The target is large ribosomal subunit protein uL23 from Verrucomicrobiota.

Target sequence: MNEPYDIIDTVRLTEKATLLAEKENKYVFRVKPHANKTQIKQAIERLFKKTVVAVNTCNYAGKKKRERTAAFGHKSDWKKAIVTLKAGDKIELA

Starting binder: HRRALVRRMKRAYRRQRRKNKRMIRRLKREYKHHGHRGRLIVQFQTMMNRVQELLMRRKIRAAAQ

Backbone model:
Amino acid sequence: MNEPYDIIDTVRLTEKATLLAEKENKYVFRVKPHANKTQIKQAIERLFKKTVVAVNTCNYAGKKKRERTAAFGHKSDWKKAIVTLKAGDKIELA
Amino acid sequence: HRRALVRRMKRAYRRQRRKNKRMIRRLKREYKHHGHRGRLIVQFQTMMNRVQELLMRRKIRAAAQ
């Protein structure tokens, strides 16, 4: 029914995220605001077949909608997930 | 000597960057019909390529000093 990786919205591709991946083997993802650390770990491990050592999260409010209508009363929040992979364990797609 | 080394490293970097761009185009075609899963795979490979390119630039800077 639900695919485990549906909680992952995107991979963050900023310069700061690139440095974090290079220096600490940590990868930054945007995930659904209600995703818990276990769901995130399982999604990453299943999608990329890697070992996750740690998951750290931070919630963000995403409120950039038209303010003239009530159609957008529900928050468009998101969660940042910083995922640490096992040392020496890299994602091999190429 | 030092200048020749840096020039060789810069050429290797440009070549790898072209290979990486071709790789991403190829992955986008391959995963065109795989929906969200495909998008995540392409995005993550893009990140891995950026890390590789960052490391190469750092080595070039170090060799130039």

All structures and binding outcomes below were computed, and none was measured.

## Trial 1: R37E+K59Q

The R37E+K59Q variant was predicted to bind more tightly than the starting binder, and it became the template for further mutations. Both positions sat in the binder's second helix. Glu37 lay against target Tyr5 and Leu47, as Arg37 had, while position 59 made no lasting contact before or after. Nearby, binder His36 gained hydrogen bonds to the backbone of target Tyr5 and Asp9, although binder Gln43 and Arg50 lost some packing. Better seating of His36 may explain the gain, but neither mutation was tested alone.

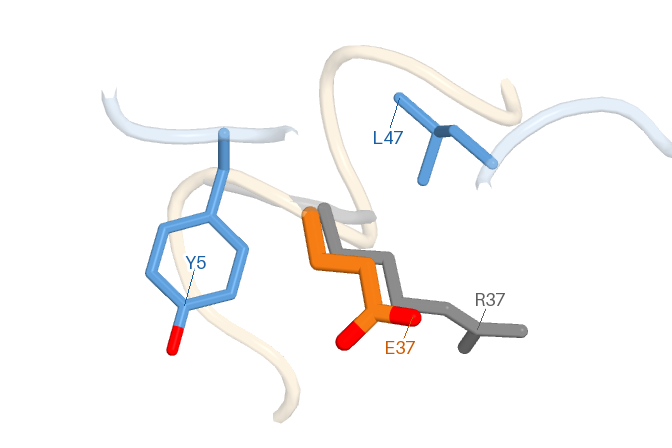
R37E beside target Tyr5 and Leu47, with the old side chain in gray, the new one in orange and target residues in blue. Each close-up shows one of several predicted models, with close polar atoms joined by dashes; some don't hold up in repeat predictions, and the text doesn't count them.

## Trial 2: H36F+R58E

The computed verdict on H36F+R58E was greatly reduced binding, with no reliable placement of the binder. In the template, His36 hydrogen-bonded to the backbone of target Tyr5, Ile8 and Asp9, and Arg58 formed a salt bridge with target Glu22. A phenylalanine ring cannot make those hydrogen bonds, and glutamate would probably repel Glu22, so either mutation could have done the damage.

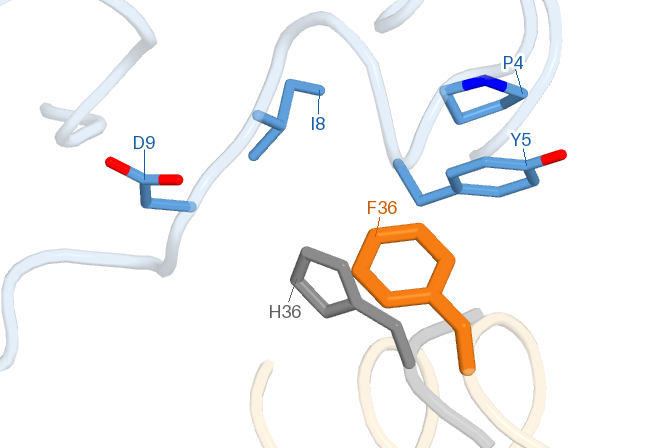
H36F with target Pro4, Tyr5, Ile8 and Asp9.

## Trial 3: M47Q+V51A

For M47Q+V51A, predicted binding worsened sharply, and the model did not settle on a complex. Binder Met47 had rested against target Leu13, Ala17, Thr18 and Tyr27, and Val51 against target Ala21 and Glu22. Burying a polar amide in the largely nonpolar patch around Leu13 was a plausible cost, though this trial could not separate it from the shortening of Val51.

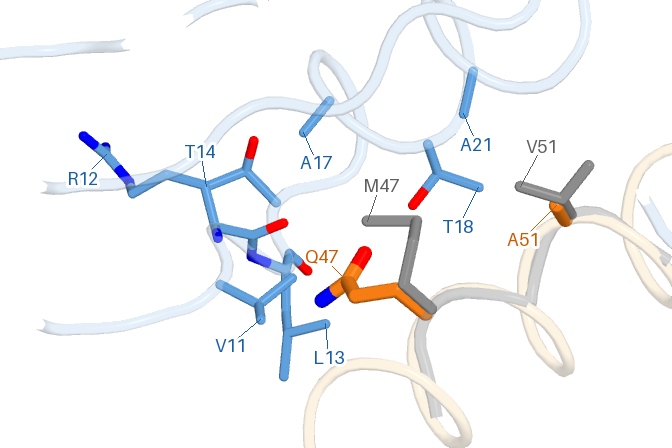
M47Q+V51A laid onto the template's pose, near target Leu13, Ala17, Thr18 and Ala21.

## Trial 4: I41M+F44M

After I41M+F44M, modelled affinity stayed about level with the template, which was kept. Binder Met41 retained the isoleucine's contact with target Leu47 and also reached Phe48. Binder Met44 covered target Tyr27, Phe29 and Phe48 as Phe44 had, but no longer touched Lys50. A long, flexible nonpolar chain could apparently stand in for the ring on this aromatic cluster.

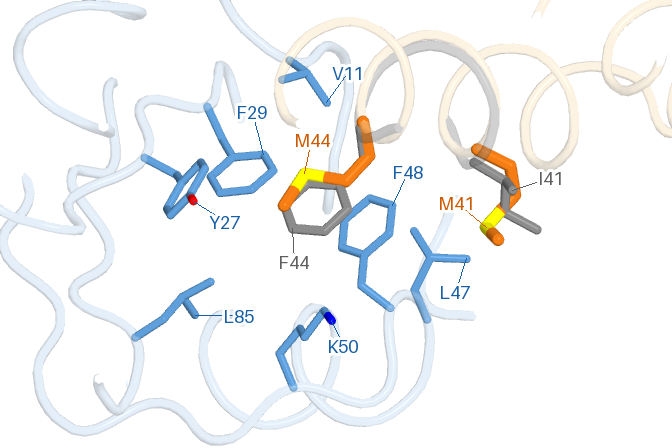
I41M+F44M with target Tyr27, Phe29, Leu47 and Phe48.

## Trial 5: F44V

With F44V, the binder was predicted to hold the target far less firmly, and its position became uncertain. Valine is nonpolar too, but it was probably too short to reach across target Tyr27, Phe29 and Phe48, as both phenylalanine and methionine had done.

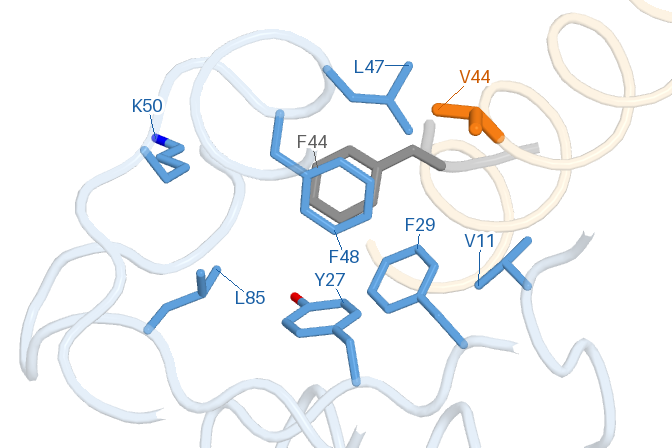
F44V with target Tyr27, Phe29, Phe48 and Lys50.

## Trial 6: E37K+M47L

The modelled grip of E37K+M47L neither tightened nor loosened appreciably, so the template stayed. Binder Lys37 met the same target residues as Glu37, Tyr5 and Leu47, suggesting that a negative charge was not essential there. Leucine at binder position 47 kept target Thr18 and Tyr27 but lost Leu13 and Ala17. Elsewhere, binder His36 lost some hydrogen bonding and Phe44 picked up target Val11, all with little net effect.

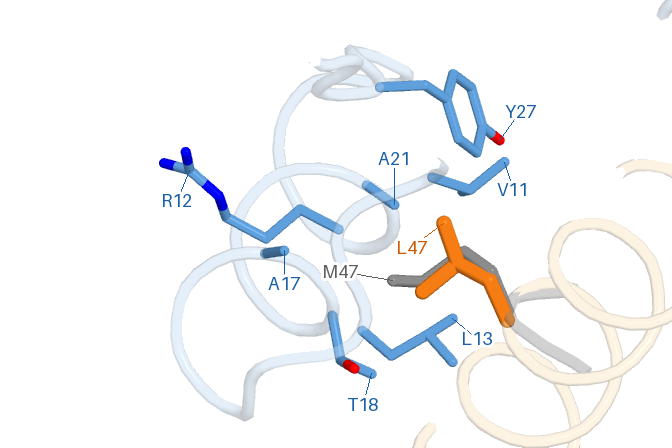
M47L with target Leu13, Ala17, Thr18 and Tyr27.

## Trial 7: L40H+R50Y

The L40H+R50Y variant was expected to bind much less tightly than the template, and it gave no dependable complex. Binder Leu40 had nestled among target Tyr5, Ile8, Thr10, Leu47 and Phe48, a mostly hydrophobic site likely to disfavor histidine. Binder Arg50 had hydrogen-bonded to the backbone of target Leu13, a loop contact that tyrosine might not reproduce. Either or both could have mattered.

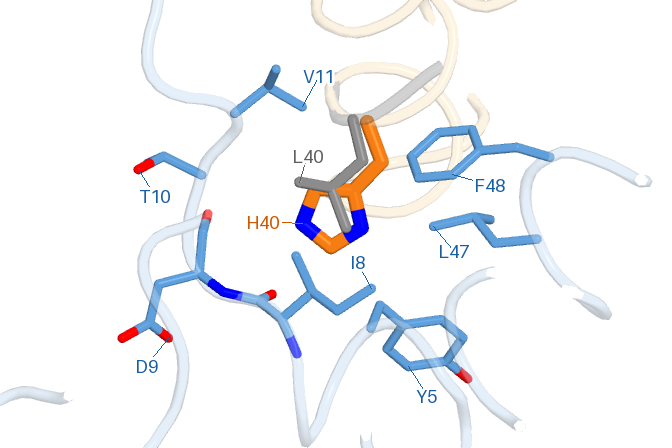
L40H laid onto the template's pose, among target Tyr5, Ile8, Thr10, Leu47 and Phe48.

## Trial 8: M47H

The prediction for M47H was much weaker binding. Binder His47 nevertheless kept all of methionine's target partners (Leu13, Ala17, Thr18 and Tyr27) and added Val11, while neighboring residues gained packing too. The contacts alone therefore did not explain the loss. A likely cost was stripping water from a polar ring without giving it a hydrogen bond to the target in return.

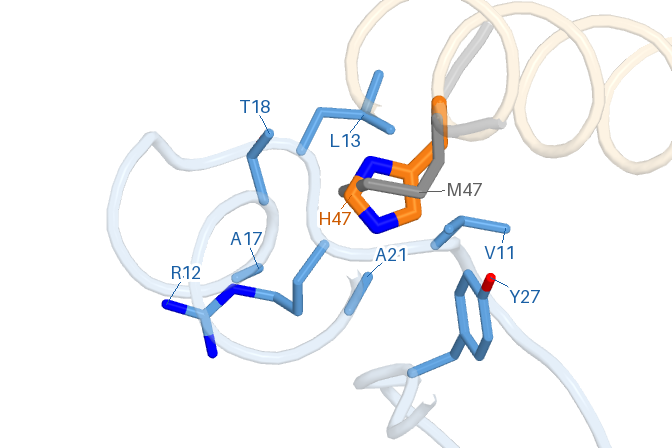
M47H with target Val11, Leu13, Ala17, Thr18 and Tyr27.

## Trial 9: L40V+Q52Y

With L40V+Q52Y in the binder, computed binding worsened greatly, leaving no trustworthy pose. Valine may have underfilled the space Leu40 occupied between target Ile8, Thr10, Leu47 and Phe48, and it is also a poorer helix former. However, binder Gln52, which had touched target Leu93, became a bulky aromatic at the same time, so the cause remained open.

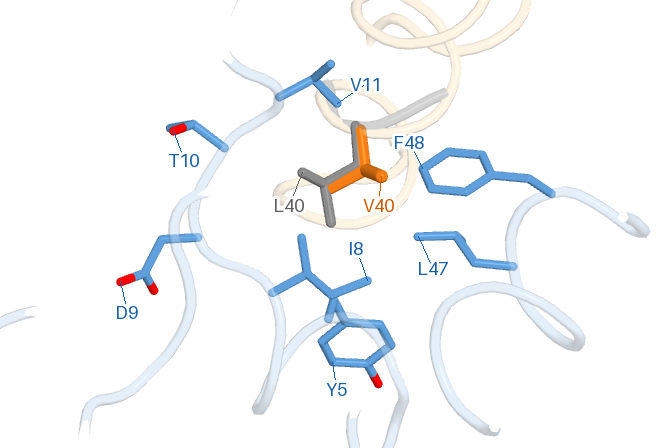
L40V laid onto the template's pose, among target Ile8, Thr10, Leu47 and Phe48.

## Trial 10: V51A

Following V51A, predicted affinity increased, and this variant became the template. Binder Ala51 still touched Ala21 and Glu22 on a target helix, while binder Met47 gained target Ala21 and Met48 gained target Tyr27. The smaller, helix-friendly residue may have let its neighbors settle closer. This result also pointed to M47Q as the likely problem in trial 3.

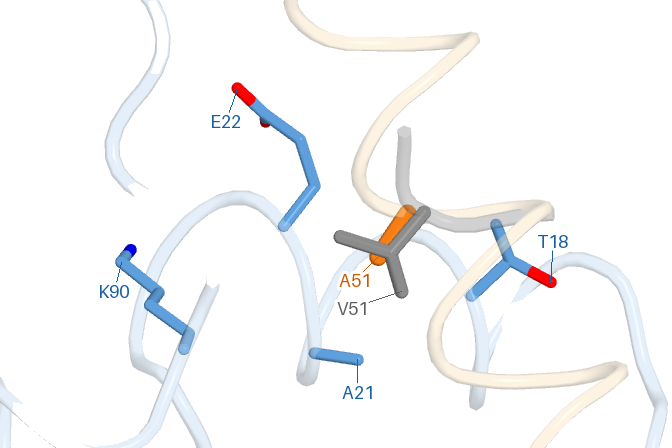
V51A with target Thr18, Ala21 and Glu22.

## Trial 11: F44M+M47I

With F44M+M47I, the binder held the target more firmly in the model, and both mutations were carried forward. Binder Met44 kept target Tyr27, Phe29 and Phe48, giving up Lys50 and Leu85 while gaining Val11. Binder Ile47 kept target Leu13, Ala17, Thr18 and Tyr27 but lost Ala21. Isoleucine may have filled that patch with less flexibility to lose than methionine, although this pair alone could not assign the credit.

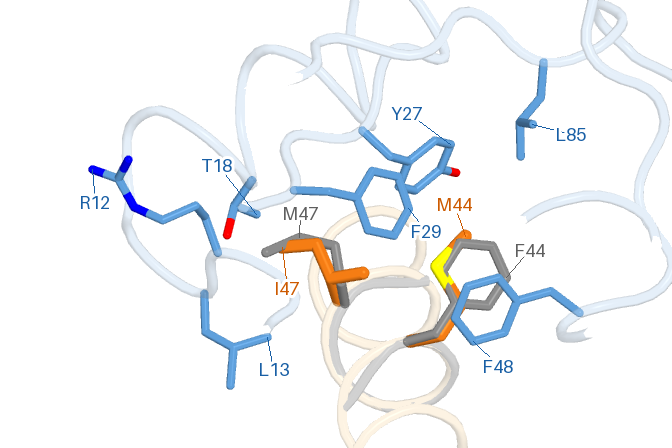
F44M+M47I with target Leu13, Thr18, Tyr27, Phe29 and Phe48.

## Trial 12: I41W+I47W

The predicted grip of I41W+I47W loosened drastically, and no convincing complex emerged. In the template, Ile41 touched target Leu47, and Ile47 fitted between target Leu13, Ala17, Thr18 and Tyr27. Tryptophan was probably too large for at least one site, which would have kept the helix from lying against the target.

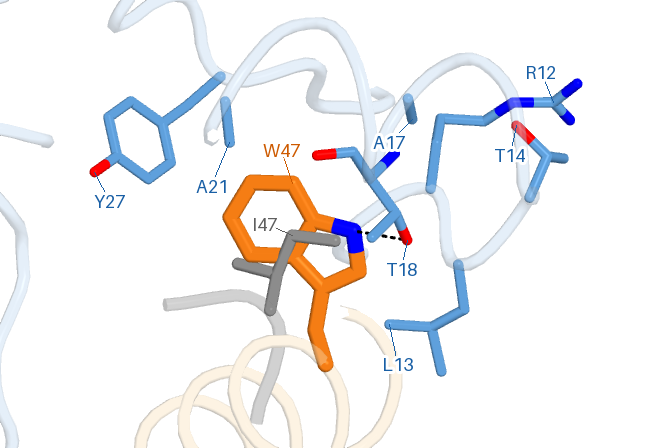
I47W with target Leu13, Ala17, Thr18 and Tyr27.

## Trial 13: H36M+L54I

The H36M+L54I variant was predicted to bind far less tightly than the template and could not be placed reliably. Methionine could not replace the hydrogen bonds from binder His36 to the backbone of target Tyr5 and Ile8. Isoleucine may also have disturbed the fit that binder Leu54 had with target Leu19 and Glu22. As in trial 2, losing His36 was a suspect, but it was not isolated.

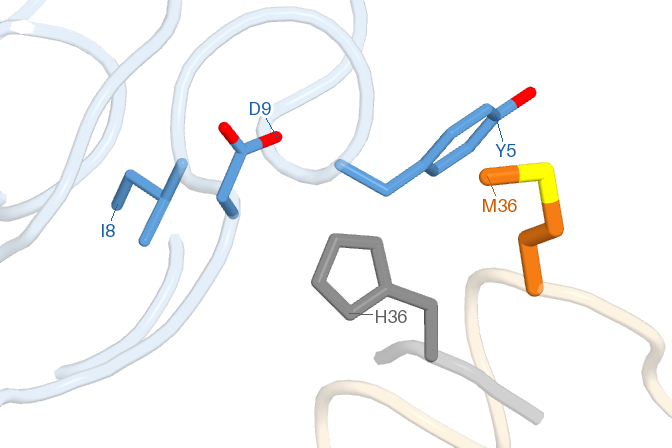
H36M with target Tyr5, Ile8 and Asp9.

## Trial 14: I47M

The modelled verdict on I47M was reduced binding, so Ile47 stayed. Methionine regained target Ala21, but binder Leu40 lost target Phe48 and binder Gln43 lost target Leu13, suggesting that the longer chain unsettled nearby packing. This single reversal showed that isoleucine was the favored of the two when Met44 was present.

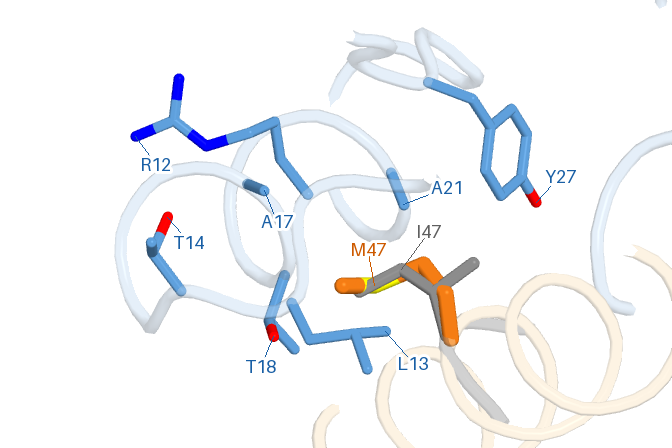
I47M with target Leu13, Ala17, Thr18, Ala21 and Tyr27.

## Trial 15: E37M+L55R

For E37M+L55R, predicted binding held roughly steady, and neither mutation was kept. Binder Met37 lay against target Tyr5 and Leu47, like every residue tried there. Binder Arg55 preserved the leucine's contact with target Glu22 and added a hydrogen bond to its backbone. Any benefit may have been offset by binder Leu40 losing target Tyr5 and Phe48.

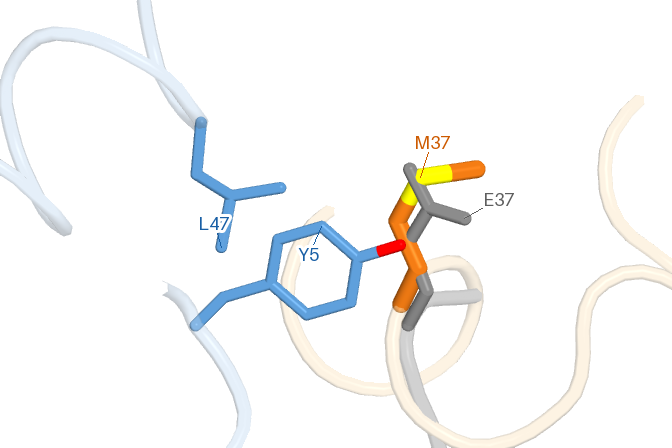
E37M with target Tyr5 and Leu47.

## Trial 16: Q43L+A51Y

After Q43L+A51Y, computed affinity fell far below the template's, and the binder adopted a different pose. Binder Gln43 had hydrogen-bonded to the backbone of target Val11, whereas Leu43 ended up against target Pro4, Tyr5 and Leu47. Binder Tyr51 left target Ala21 and Glu22 for Leu13, Ala17, Thr18 and Leu93, and hydrogen-bonded to the Val28 backbone. A lost polar anchor, crowding at position 51, or both could have driven the shift.

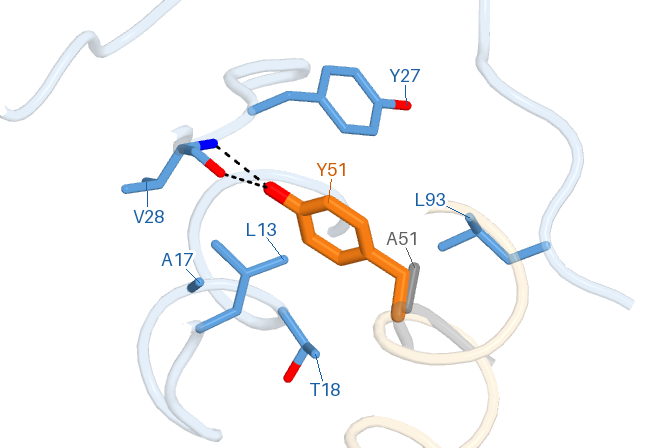
A51Y with the old binder laid onto the new pose, near target Leu13, Ala17, Thr18, Val28 and Leu93.

## The best design and what the predictions favored

The best design came from trial 11. It carried R37E+F44M+M47I+V51A+K59Q and was predicted to bind far better than the starting binder, with a confidently modelled interface.

Final binder: HRRALVRRMKRAYRRQRRKNKRMIRRLKREYKHHGHEGRLIVQMQTIMNRAQELLMRRQIRAAAQ

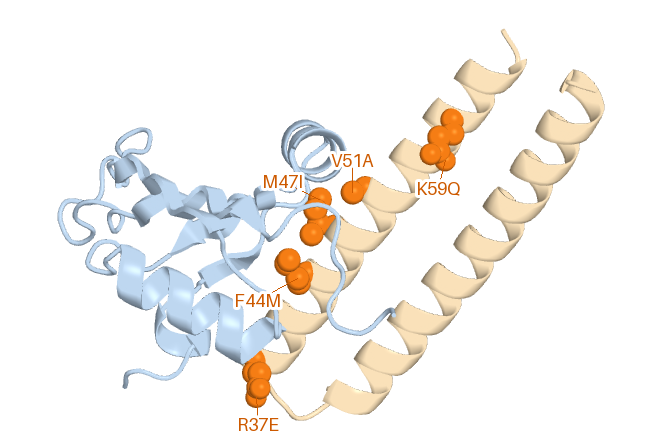
The final complex, with the target in pale blue, the binder in pale orange and side chains that differ from the start as orange spheres.

The predictions favored a single helix with a nonpolar core at binder positions 40, 44 and 47. Leucine suited position 40, against target Ile8, Thr10, Leu47 and Phe48. Position 44 needed the reach of methionine or phenylalanine to cover the target's aromatic cluster. Position 47, facing target Leu13, Ala17, Thr18 and Tyr27, did best with isoleucine, though methionine and leucine were workable. One turn further along, alanine was preferred to valine at position 51.

Polar contacts flanked this core. Binder His36, Gln43 and Arg50 hydrogen-bonded to the target backbone, and Arg58 paired with target Glu22. Every variant replacing one of them fared much worse, though always alongside a second mutation. Position 37 was more forgiving, accepting long side chains of either charge or none.

The predictions argued against polar residues in the core, especially at position 47, and against a short side chain at 44. On the less certain evidence of paired mutations, they also disfavored shortening Leu40, removing the polar anchors, or crowding positions 41, 47 and 51 with large aromatics.